The binder covered a mostly greasy surface on its target, the DUF1697 domain-containing protein from Archaeoglobales. At its centre lay a helical stretch rich in leucine, isoleucine and methionine. Beside it ran strands carrying phenylalanines, and a few charged residues dotted the rim. The binder was an 80-residue minibinder that met this surface mainly through helices 1 and 3, with a loop between helices 1 and 2 reaching across the middle.

Target sequence, possibly one domain of the full protein: MEGEEWKLGVAFIKGINMYSARRITKQEMLEILKEIEDENLQILCLFKADNVIFRKKNMHYAEVAVRIERVLGKRFGDVCVTARSFRTLEGILRCLRLEMK

Starting binder sequence: QLFFDFKNWSKEVYIGGAAIILNALGFFDEDDDEPNIEAIKKYSPEILRLLVEFVDAVENGDEKKAQKLFKKLIKLVEAQ

Here is the predicted structure of the unmutated complex.
């Protein structure tokens, strides 16, 4: 149950360049991902073609992953996407800072 | 478009950058909702120290240091 506030996340895409005769570029990936943007989901930037920073509202992080899997599945077949919230990421990074004192 | 242009980076984008490094180290395997710090320590203590320095630089607003550290981290992870 998402509020109307924008929430940040990262999506990790697996399997995209294993099954293609040609590597997808960042620009090609961005063009594909624009198809899933709407008033509740924005693609903010990419790192390489397989890491996506986004913001969303009024939807669960799992729905973001599903949207990406569907639009990419049309072109590349079996693609696995995992999405993580920035709050979870911040917690992980805080734990790492404590462990590496 | 935006990832290597630090003029457009926010603090939130820097945190996403750290997540990308962790993912490249295998931190986010399918079953991994918790940190697997012991596995990551085996890669290289130097990469983990640099990651902590990167996060510290971001939190202190030191954008030049954060950018330098991120570029170094990417090179090290890609060389593994």
């Amino acid at each position: 149950m998402e509020g109307e506030e924008w929430k940040l996340g990262v999506a990790f895409i697996k399997g995209i360049n294993m099954y293609s005769a040609r590597r997808i570029t960042k620009q090609e990936m961005l063009e594909i991902l624009k198809e899933i943007e709407d008033e509740n989901l924005q693609i903010l930037c990419l790192f390489k073609a397989d890491n996506v920073i986004f913001r969303k509202k009024n939807m669960h992080y799992a729905e973001v992953a599903v949207r990406i899997e569907r639009v990419l599945g049309k072109r590349f077949g079996d693609v696995c996407v995992t999405a993580r919230s920035f709050r979870t990421l911040e917690g992980i990074l805080r734990c790492l800072r404590l462990e590496m004192k | 478009q935006l990832f290597f242009d630090f003029k457009n980076w926010s603090k939130e984008v820097y945190i996403g950058g750290a997540a990308i490094i962790l993912n490249a180290l295998g931190f986010f395997d399918e079953d991994d909702d918790e940190p697997n710090i012991e596995a990551i320590k085996k890669y290289s203590p130097e990469i983990l120290r640099l990651l902590v320095e990167f996060v510290d630089a971001v939190e202190n607003g030191d954008e030049k240091k954060a950018q330098k550290l991120f570029k170094k981290l990417i090179k090290l992870v890609e060389a593994q």

Every structure and outcome described here was computed by a prediction model; nothing was measured in an assay.

On the target, the helical part of the site included F86, L89, I92, L93, L96, R97 and M100, and the strand part included L8, V10, F12, F47 and N51. In the starting design, the binder's helix 1 placed I15, A18, A19, I20 and N23 along these two parts. Its F27 and F28 packed on the target's I92, and F28 also reached F12, R84 and L89. Helix 3 laid L51, V52 and V55 over L93, L96, R97 and M100, while D56 and E59 formed salt bridges with R97. F4, F70 and I74 gathered around F47.

Each variant below is compared with the parent, meaning the best design up to that point.

## Trial 1: N23M and F70L

N23M and F70L were worth a look as a pair, because together they were predicted to impair binding to the target severely. The parent was kept. In the parent, N23 on helix 1 packed on the target's F12, and F70 on helix 4 packed on F47. In the variant, neither new side chain settled into a reliable position. Losing an amide at one site and an aromatic ring at the other may both have mattered, but the pair cannot be separated here.

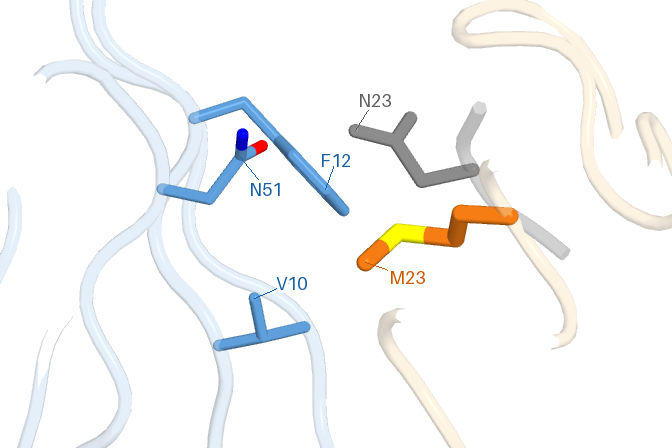
Close-up of N23M near the target's V10, F12 and N51, with the old side chain in gray, the new one in orange and the target's residues in blue. In every panel, a dashed line is a polar contact in that particular model; the description keeps to bonds found in a majority of the models.

## Trial 2: V52L

Following V52L, the binder–target complex showed much improved predicted binding, and this variant became the new parent. Residue 52 sits on helix 3, where valine had packed on the target's L96, R97 and M100. Leucine kept all three contacts. Elsewhere, I37 gained packing on the target's C95, while E12 lost its packing on F86. Leucine is the larger greasy side chain, so it probably covered this patch more fully.

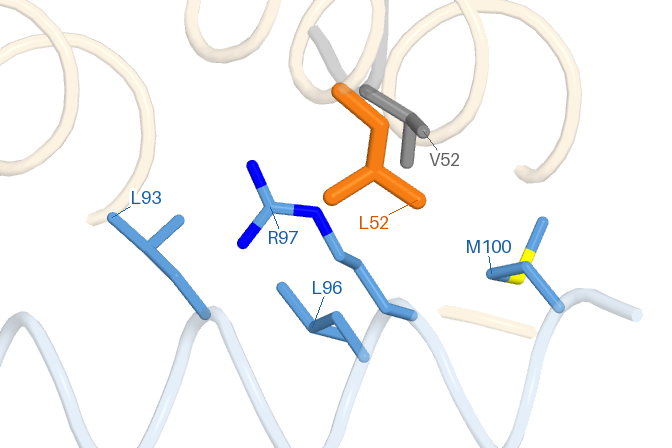
Close-up of V52L beside the target's L93, L96, R97 and M100.

## Trial 3: L52F

After L52F, the predicted affinity for the target was lower, so the parent, with L52, stayed in place. Phenylalanine held the contacts with the target's L96, R97 and M100 and added L93. Around it, though, A19 lost V10, I37 lost C95 and V55 lost L93, while E12 regained F86 and L22 picked up L96. The bulky, rigid ring may have gained its own contact at the expense of its neighbors.

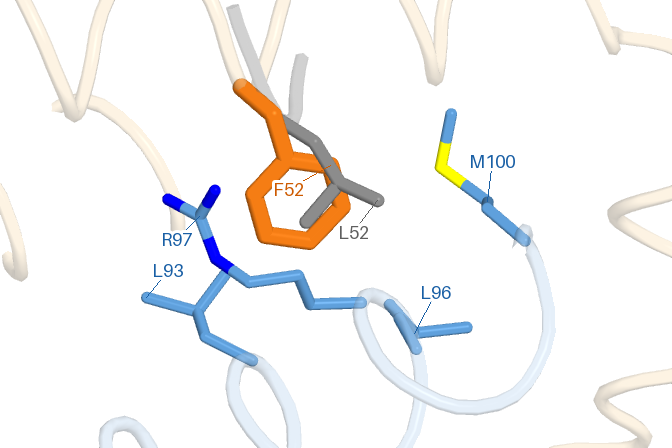
Close-up of L52F beside the target's L93, L96, R97 and M100.

## Trial 4: D56E

For binding to the target, D56E was predicted to be strongly detrimental, and the parent was retained. D56, on helix 3, had formed a salt bridge with the target's R97. Glutamate carries the same charge, yet it was left with only slight contact with that arginine. The likely lesson is that charge alone was not enough, and that the shorter acid suited this spot better.

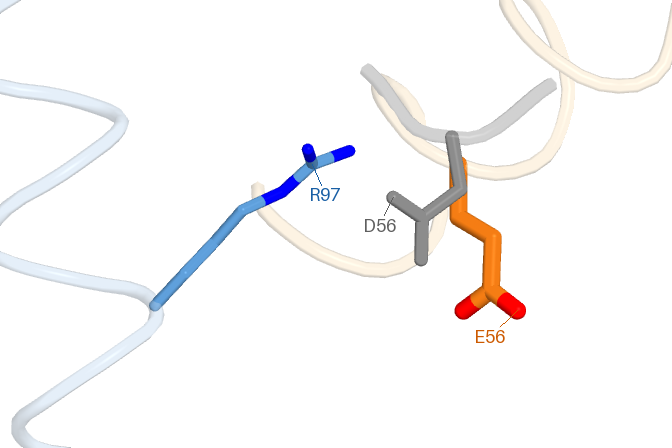
Close-up of D56E facing the target's R97.

## Trial 5: F3L and L52E

F3L and L52E were worth a look together, because the pair was predicted to impair binding to the target severely. The parent did not change. F3, in the N-terminal loop, had made only slight contact with the target's K26, whereas L52 packed on L96, R97 and M100. Neither replacement took up a dependable position. A charged glutamate is a poor match for the greasy part of that patch, which may explain much of the loss, although F3L was not tested separately.

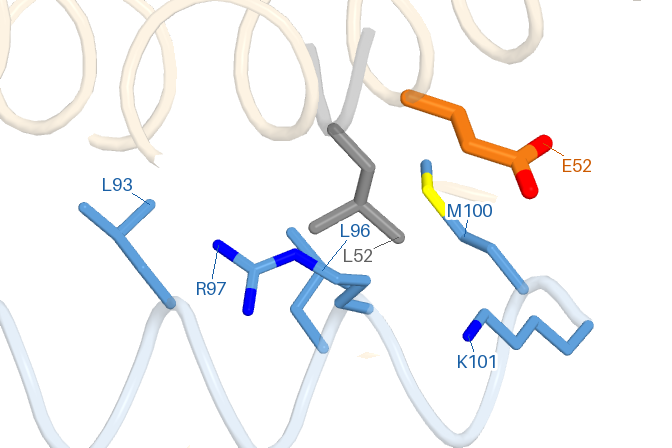
Close-up of L52E near the target's L93, L96, R97, M100 and K101.

## Trial 6: R49M and L51F

Following R49M and L51F, the complex showed strongly impaired predicted binding, and the parent carried on. Both residues are on helix 3. R49 had only brushed the target's M100, and methionine packed on it. L51 had made slight contact with L93, and phenylalanine packed on both L93 and L96. On paper the variant gained contact at both positions, so the contacts do not explain the result.

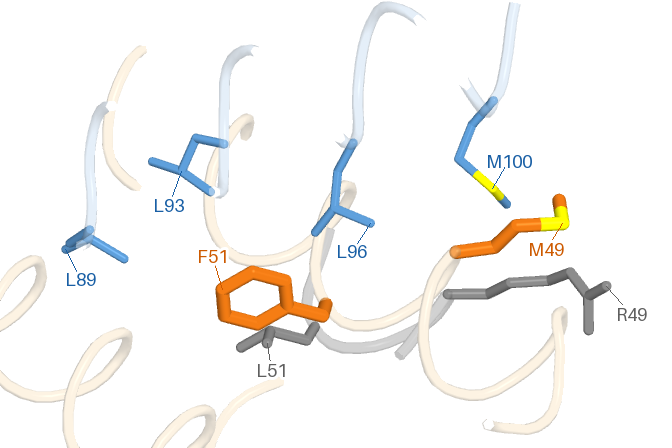
Close-up of R49M and L51F near the target's L89, L93, L96 and M100.

## Trial 7: F28Y and L52W

After F28Y and L52W, the predicted affinity for the target was much lower, and the parent was kept. F28, in the loop after helix 1, had packed on the target's F12, R84, L89 and I92; tyrosine kept all but R84. At position 52, tryptophan gained L93 but lost M100. N23 gained a hydrogen bond to N51, while K41 lost its salt bridge with E99. Tyrosine's added hydroxyl and tryptophan's bulk may each have fitted poorly, and the pair does not show which weighed more.

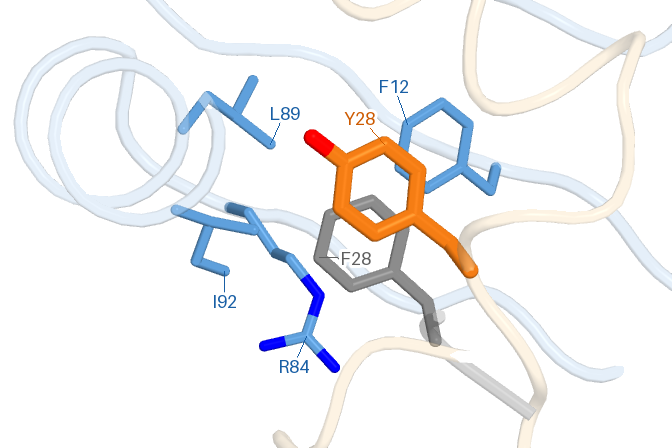
Close-up of F28Y beside the target's F12, R84, L89 and I92.

## Trial 8: L2I

For binding to the target, L2I was predicted to be detrimental, and the parent stood. L2, near the start of the binder, had no lasting contact with the target. Isoleucine packed on the target's L30. The two side chains are equally greasy and differ only in shape, and the added contact gives no reason for the loss.

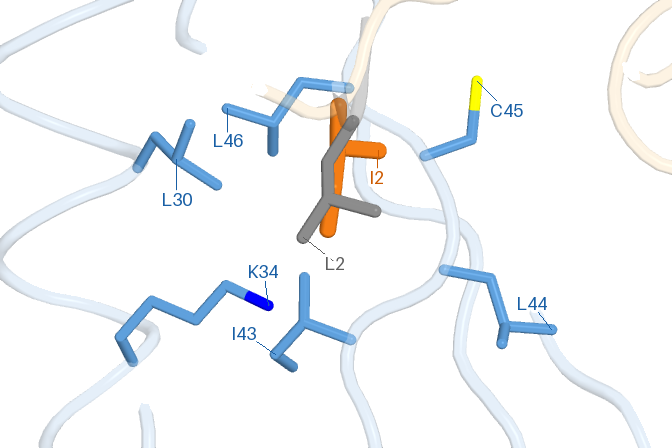
Close-up of L2I near the target's L30, K34, I43, L44, C45 and L46.

## Trial 9: E12S and D56E

E12S and D56E were worth a look together, because they were predicted to impair binding to the target. Neither was carried forward. On helix 1, E12 had packed on the target's L8; the much smaller serine packed on F86 instead. On helix 3, glutamate at 56 again lost the salt bridge with R97. That lost charge pairing is the likelier cause, given that D56E also fared badly alone, but the share due to E12S is unknown.

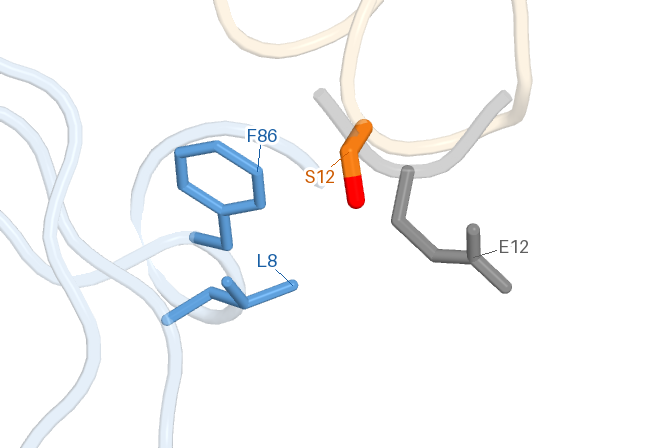
Close-up of E12S near the target's L8 and F86.

## Trial 10: I20M and E38Q

Following I20M and E38Q, the complex showed strongly impaired predicted binding, leaving the parent unchanged. I20, in the middle of helix 1, packed on the target's F47 and N51, and methionine did the same. E38, on helix 2, had no steady partner, and glutamine only grazed E99. Nearby, K41 lost its salt bridge with E99 and F70 lost its packing on F47. Methionine's more flexible chain may have held the site less firmly, though E38Q could have contributed.

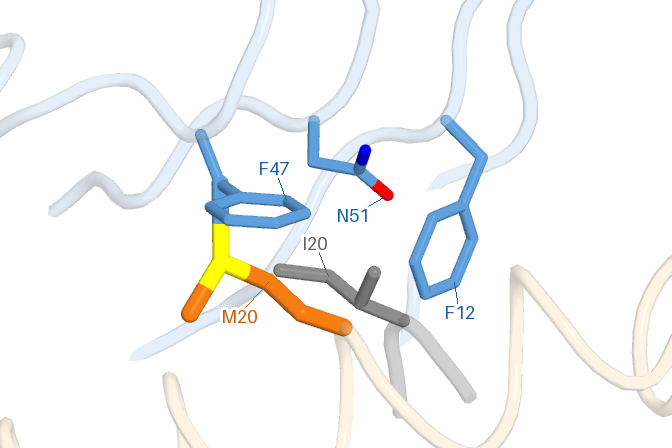
Close-up of I20M beside the target's F12, F47 and N51.

## Trial 11: I20V and D29F

After I20V and D29F, the predicted affinity for the target was much lower, and the parent remained. Valine at 20 still packed on the target's F47 and N51, but it is smaller than isoleucine. In the loop, D29 had formed a salt bridge with K14; phenylalanine packed on that lysine without any charge to pair with it. I74 also lost its packing on F47. The missing charge pair is a plausible cause, but the two substitutions were not separated.

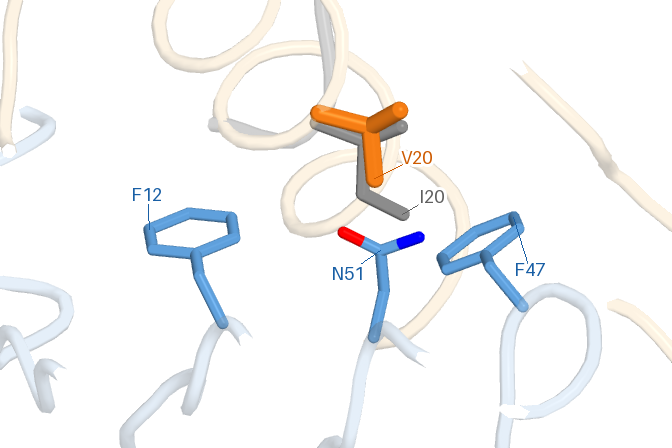
Close-up of I20V beside the target's F12, F47 and N51.

## Trial 12: L2I and N23W

For binding to the target, L2I and N23W together were predicted to be strongly detrimental, so the parent was retained. Position 2 had no steady contact before or after. At 23, tryptophan packed on the target's F12, as asparagine had. Around it, A18 lost L93, A19 lost V10 and F28 lost R84, although I20, L22 and F27 gained contacts. So large a side chain may have pushed its neighbors out of place, with L2I an additional suspect.

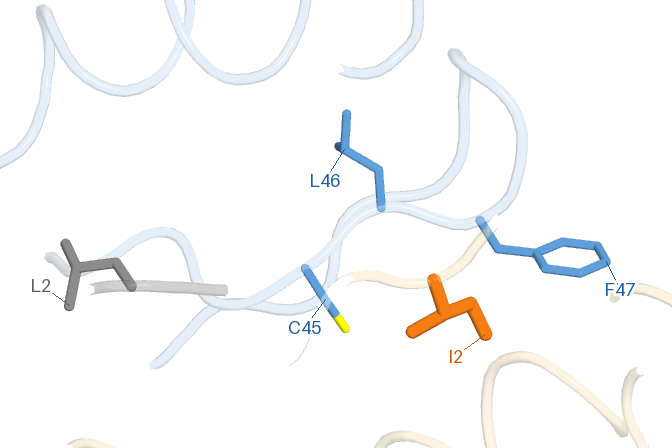
Close-up of L2I near the target's C45, L46 and F47, with the old binder laid onto the new pose.

## Trial 13: L2F and W9D

L2F and W9D were worth a look as a pair, because they were predicted to impair binding to the target. The parent held its place. Both residues lie in the N-terminal loop, and neither had a steady contact in the parent. Phenylalanine at 2 only skimmed the target's K26 and L46, and aspartate at 9 touched nothing consistently. The contacts leave this loss unexplained.

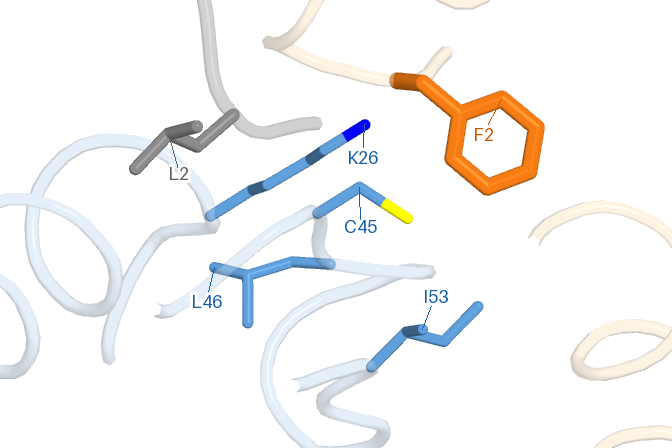
Close-up of L2F near the target's K26, C45, L46 and I53, with the old binder laid onto the new pose.

## Trial 14: N23Y

Following N23Y, the complex showed strongly impaired predicted binding, and the parent was not replaced. This variant changed position 23 alone. Asparagine had packed on the target's F12, while tyrosine found no dependable position. The likely problem is size: a large aromatic ring had to go where a small amide had been.

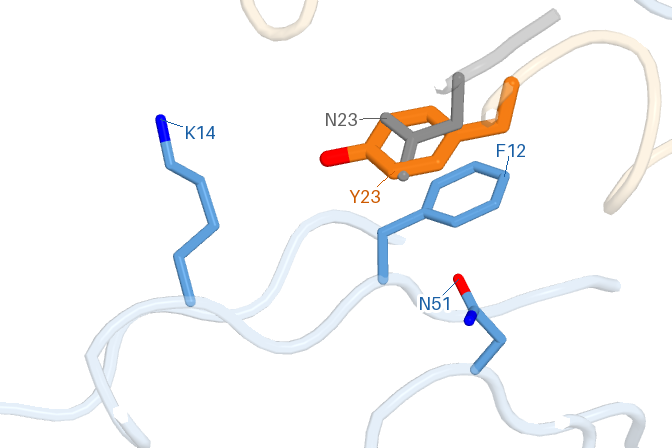
Close-up of N23Y near the target's F12, K14 and N51.

## Trial 15: E38M and E59I

After E38M and E59I, the predicted affinity for the target was lower, and the parent was kept. Position 38 had no steady contact with either residue. On helix 3, E59 had formed a salt bridge with the target's R97, and isoleucine only brushed it. K41 also lost its salt bridge with E99. Replacing an acid that faced an arginine with an uncharged side chain may account for the drop, though E38M came along with it.

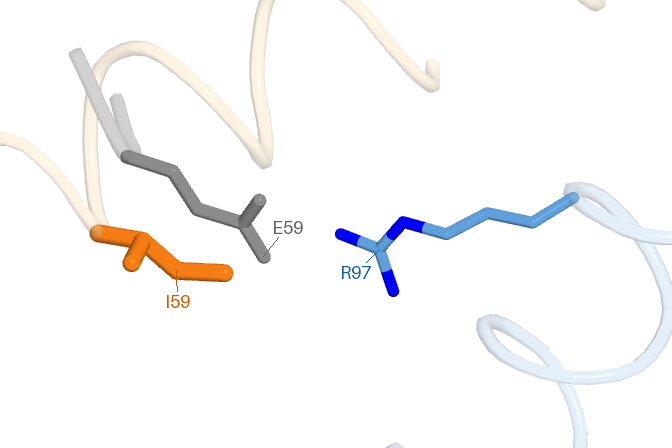
Close-up of E59I near the target's R97.

## Trial 16: F3L and L22A

For binding to the target, F3L and L22A together were predicted to be highly beneficial, and both joined V52L in a new parent. In the N-terminal loop, leucine at 3 exchanged a slight touch on the target's K26 for slight touches on C45 and L46. On helix 1, alanine at 22 grazed L89 and I92. V13 gained C45, F27 gained L96 and F28 gained T88, while A18 lost L93 and the salt bridges from K41 and E59 disappeared. Smaller side chains may have let the neighbors settle closer, but the credit cannot be divided between the two.

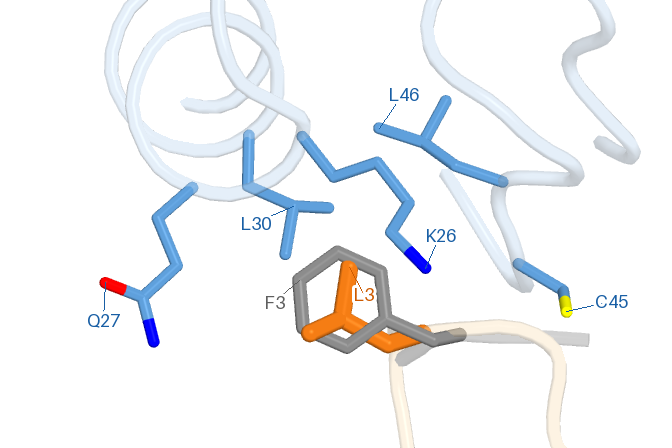
Close-up of F3L near the target's K26, Q27, L30, C45 and L46.

## Trial 17: N23E and L48K

N23E and L48K were worth a look together, because they were predicted to leave binding to the target about the same. The parent was not replaced. Glutamate at 23 still packed on the target's F12 and added a salt bridge with R84. On helix 3, lysine at 48 kept L96 and M100 and added a salt bridge with E99. Against that, I37 lost C95 and I40 lost L96. The new charge pairs may have been offset by this lost greasy packing.

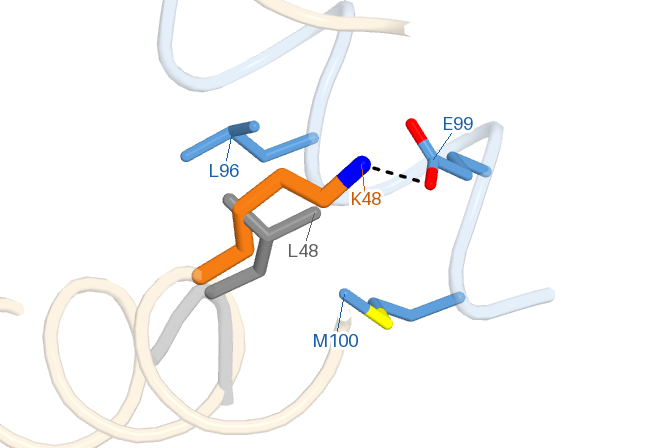
Close-up of L48K beside the target's L96, E99 and M100.

## Trial 18: L2R

Following L2R, the complex showed essentially unchanged predicted binding, and the parent stayed. Leucine at 2 had no steady contact. Arginine packed on the target's L30 and L44, formed a salt bridge with E37 and made a backbone-to-backbone hydrogen bond with L46. Why so many new contacts brought no predicted gain is not clear from the model.

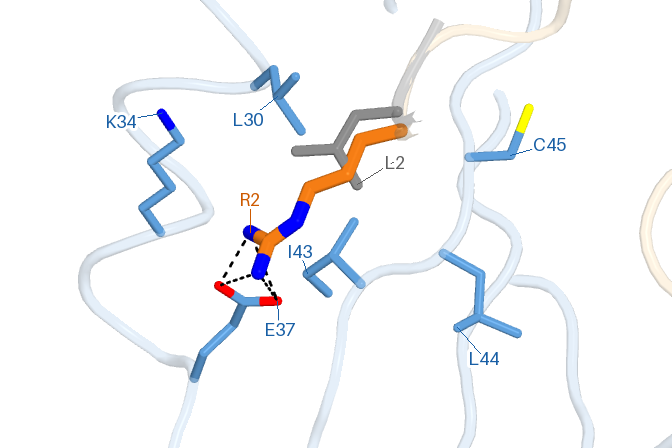
Close-up of L2R near the target's L30, K34, E37, I43, L44 and C45.

## Trial 19: E34Q

After E34Q, the predicted affinity for the target was about the same, and the parent was kept. In the loop before helix 2, both glutamate and glutamine touched the target's T88 only lightly. The swap removed a charge but barely changed the size, and with so little contact there was probably not much to disturb.

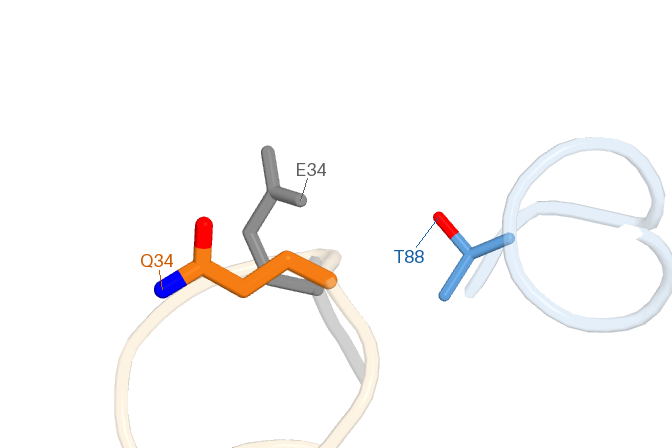
Close-up of E34Q near the target's T88.

## The final design

The best design was the parent from trial 16, carrying V52L, F3L and L22A. It was predicted to bind far better than the starting design, with a confidently modelled interface.

Final binder sequence: QLLFDFKNWSKEVYIGGAAIIANALGFFDEDDDEPNIEAIKKYSPEILRLLLEFVDAVENGDEKKAQKLFKKLIKLVEAQ

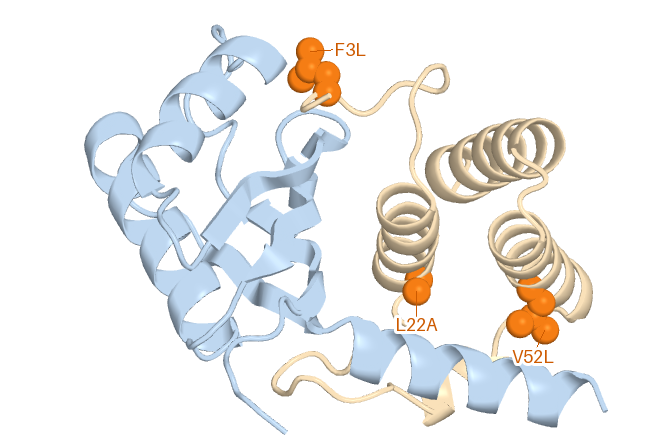
The whole final complex, with the target in pale blue, the binder in pale orange and the side chains that differ from the start shown as orange spheres.

## What this target wants from a binder

The predictions favored a greasy helix 3 against the target's L93, L96, R97 and M100, supplied by L48, L51, L52 and V55. Position 52 was the clearest case: leucine surpassed valine, and phenylalanine fell short. Tryptophan and glutamate also lost there, though each came with another change. Just beyond, D56 was favored for its salt bridge with R97, and glutamate was a poor substitute. E59 is less certain: losing its acid accompanied a worse result, yet the final design did without its salt bridge.

On helix 1, the predictions favored isoleucine at 20, packed on F47 and N51, although methionine and valine were tried only alongside other changes. Position 23, against F12, favored asparagine. Tyrosine failed there alone, methionine and tryptophan failed in pairs, and glutamate was tolerated when L48K came with it. Leucine at 3 and alanine at 22 were favored as a pair, with their separate effects unknown.

In the loop after helix 1, F27 and F28 covered the greasy center, and F28Y appeared only in a losing pair. D33, never varied, offered polar contacts to S85 and T88. F70 and I74 closed over F47.

The things to avoid, on these predictions, are large rings at 23, oversized or charged side chains at 52, and a longer acid at 56. New contacts alone are a weak guide, since several variants gained them without any predicted benefit.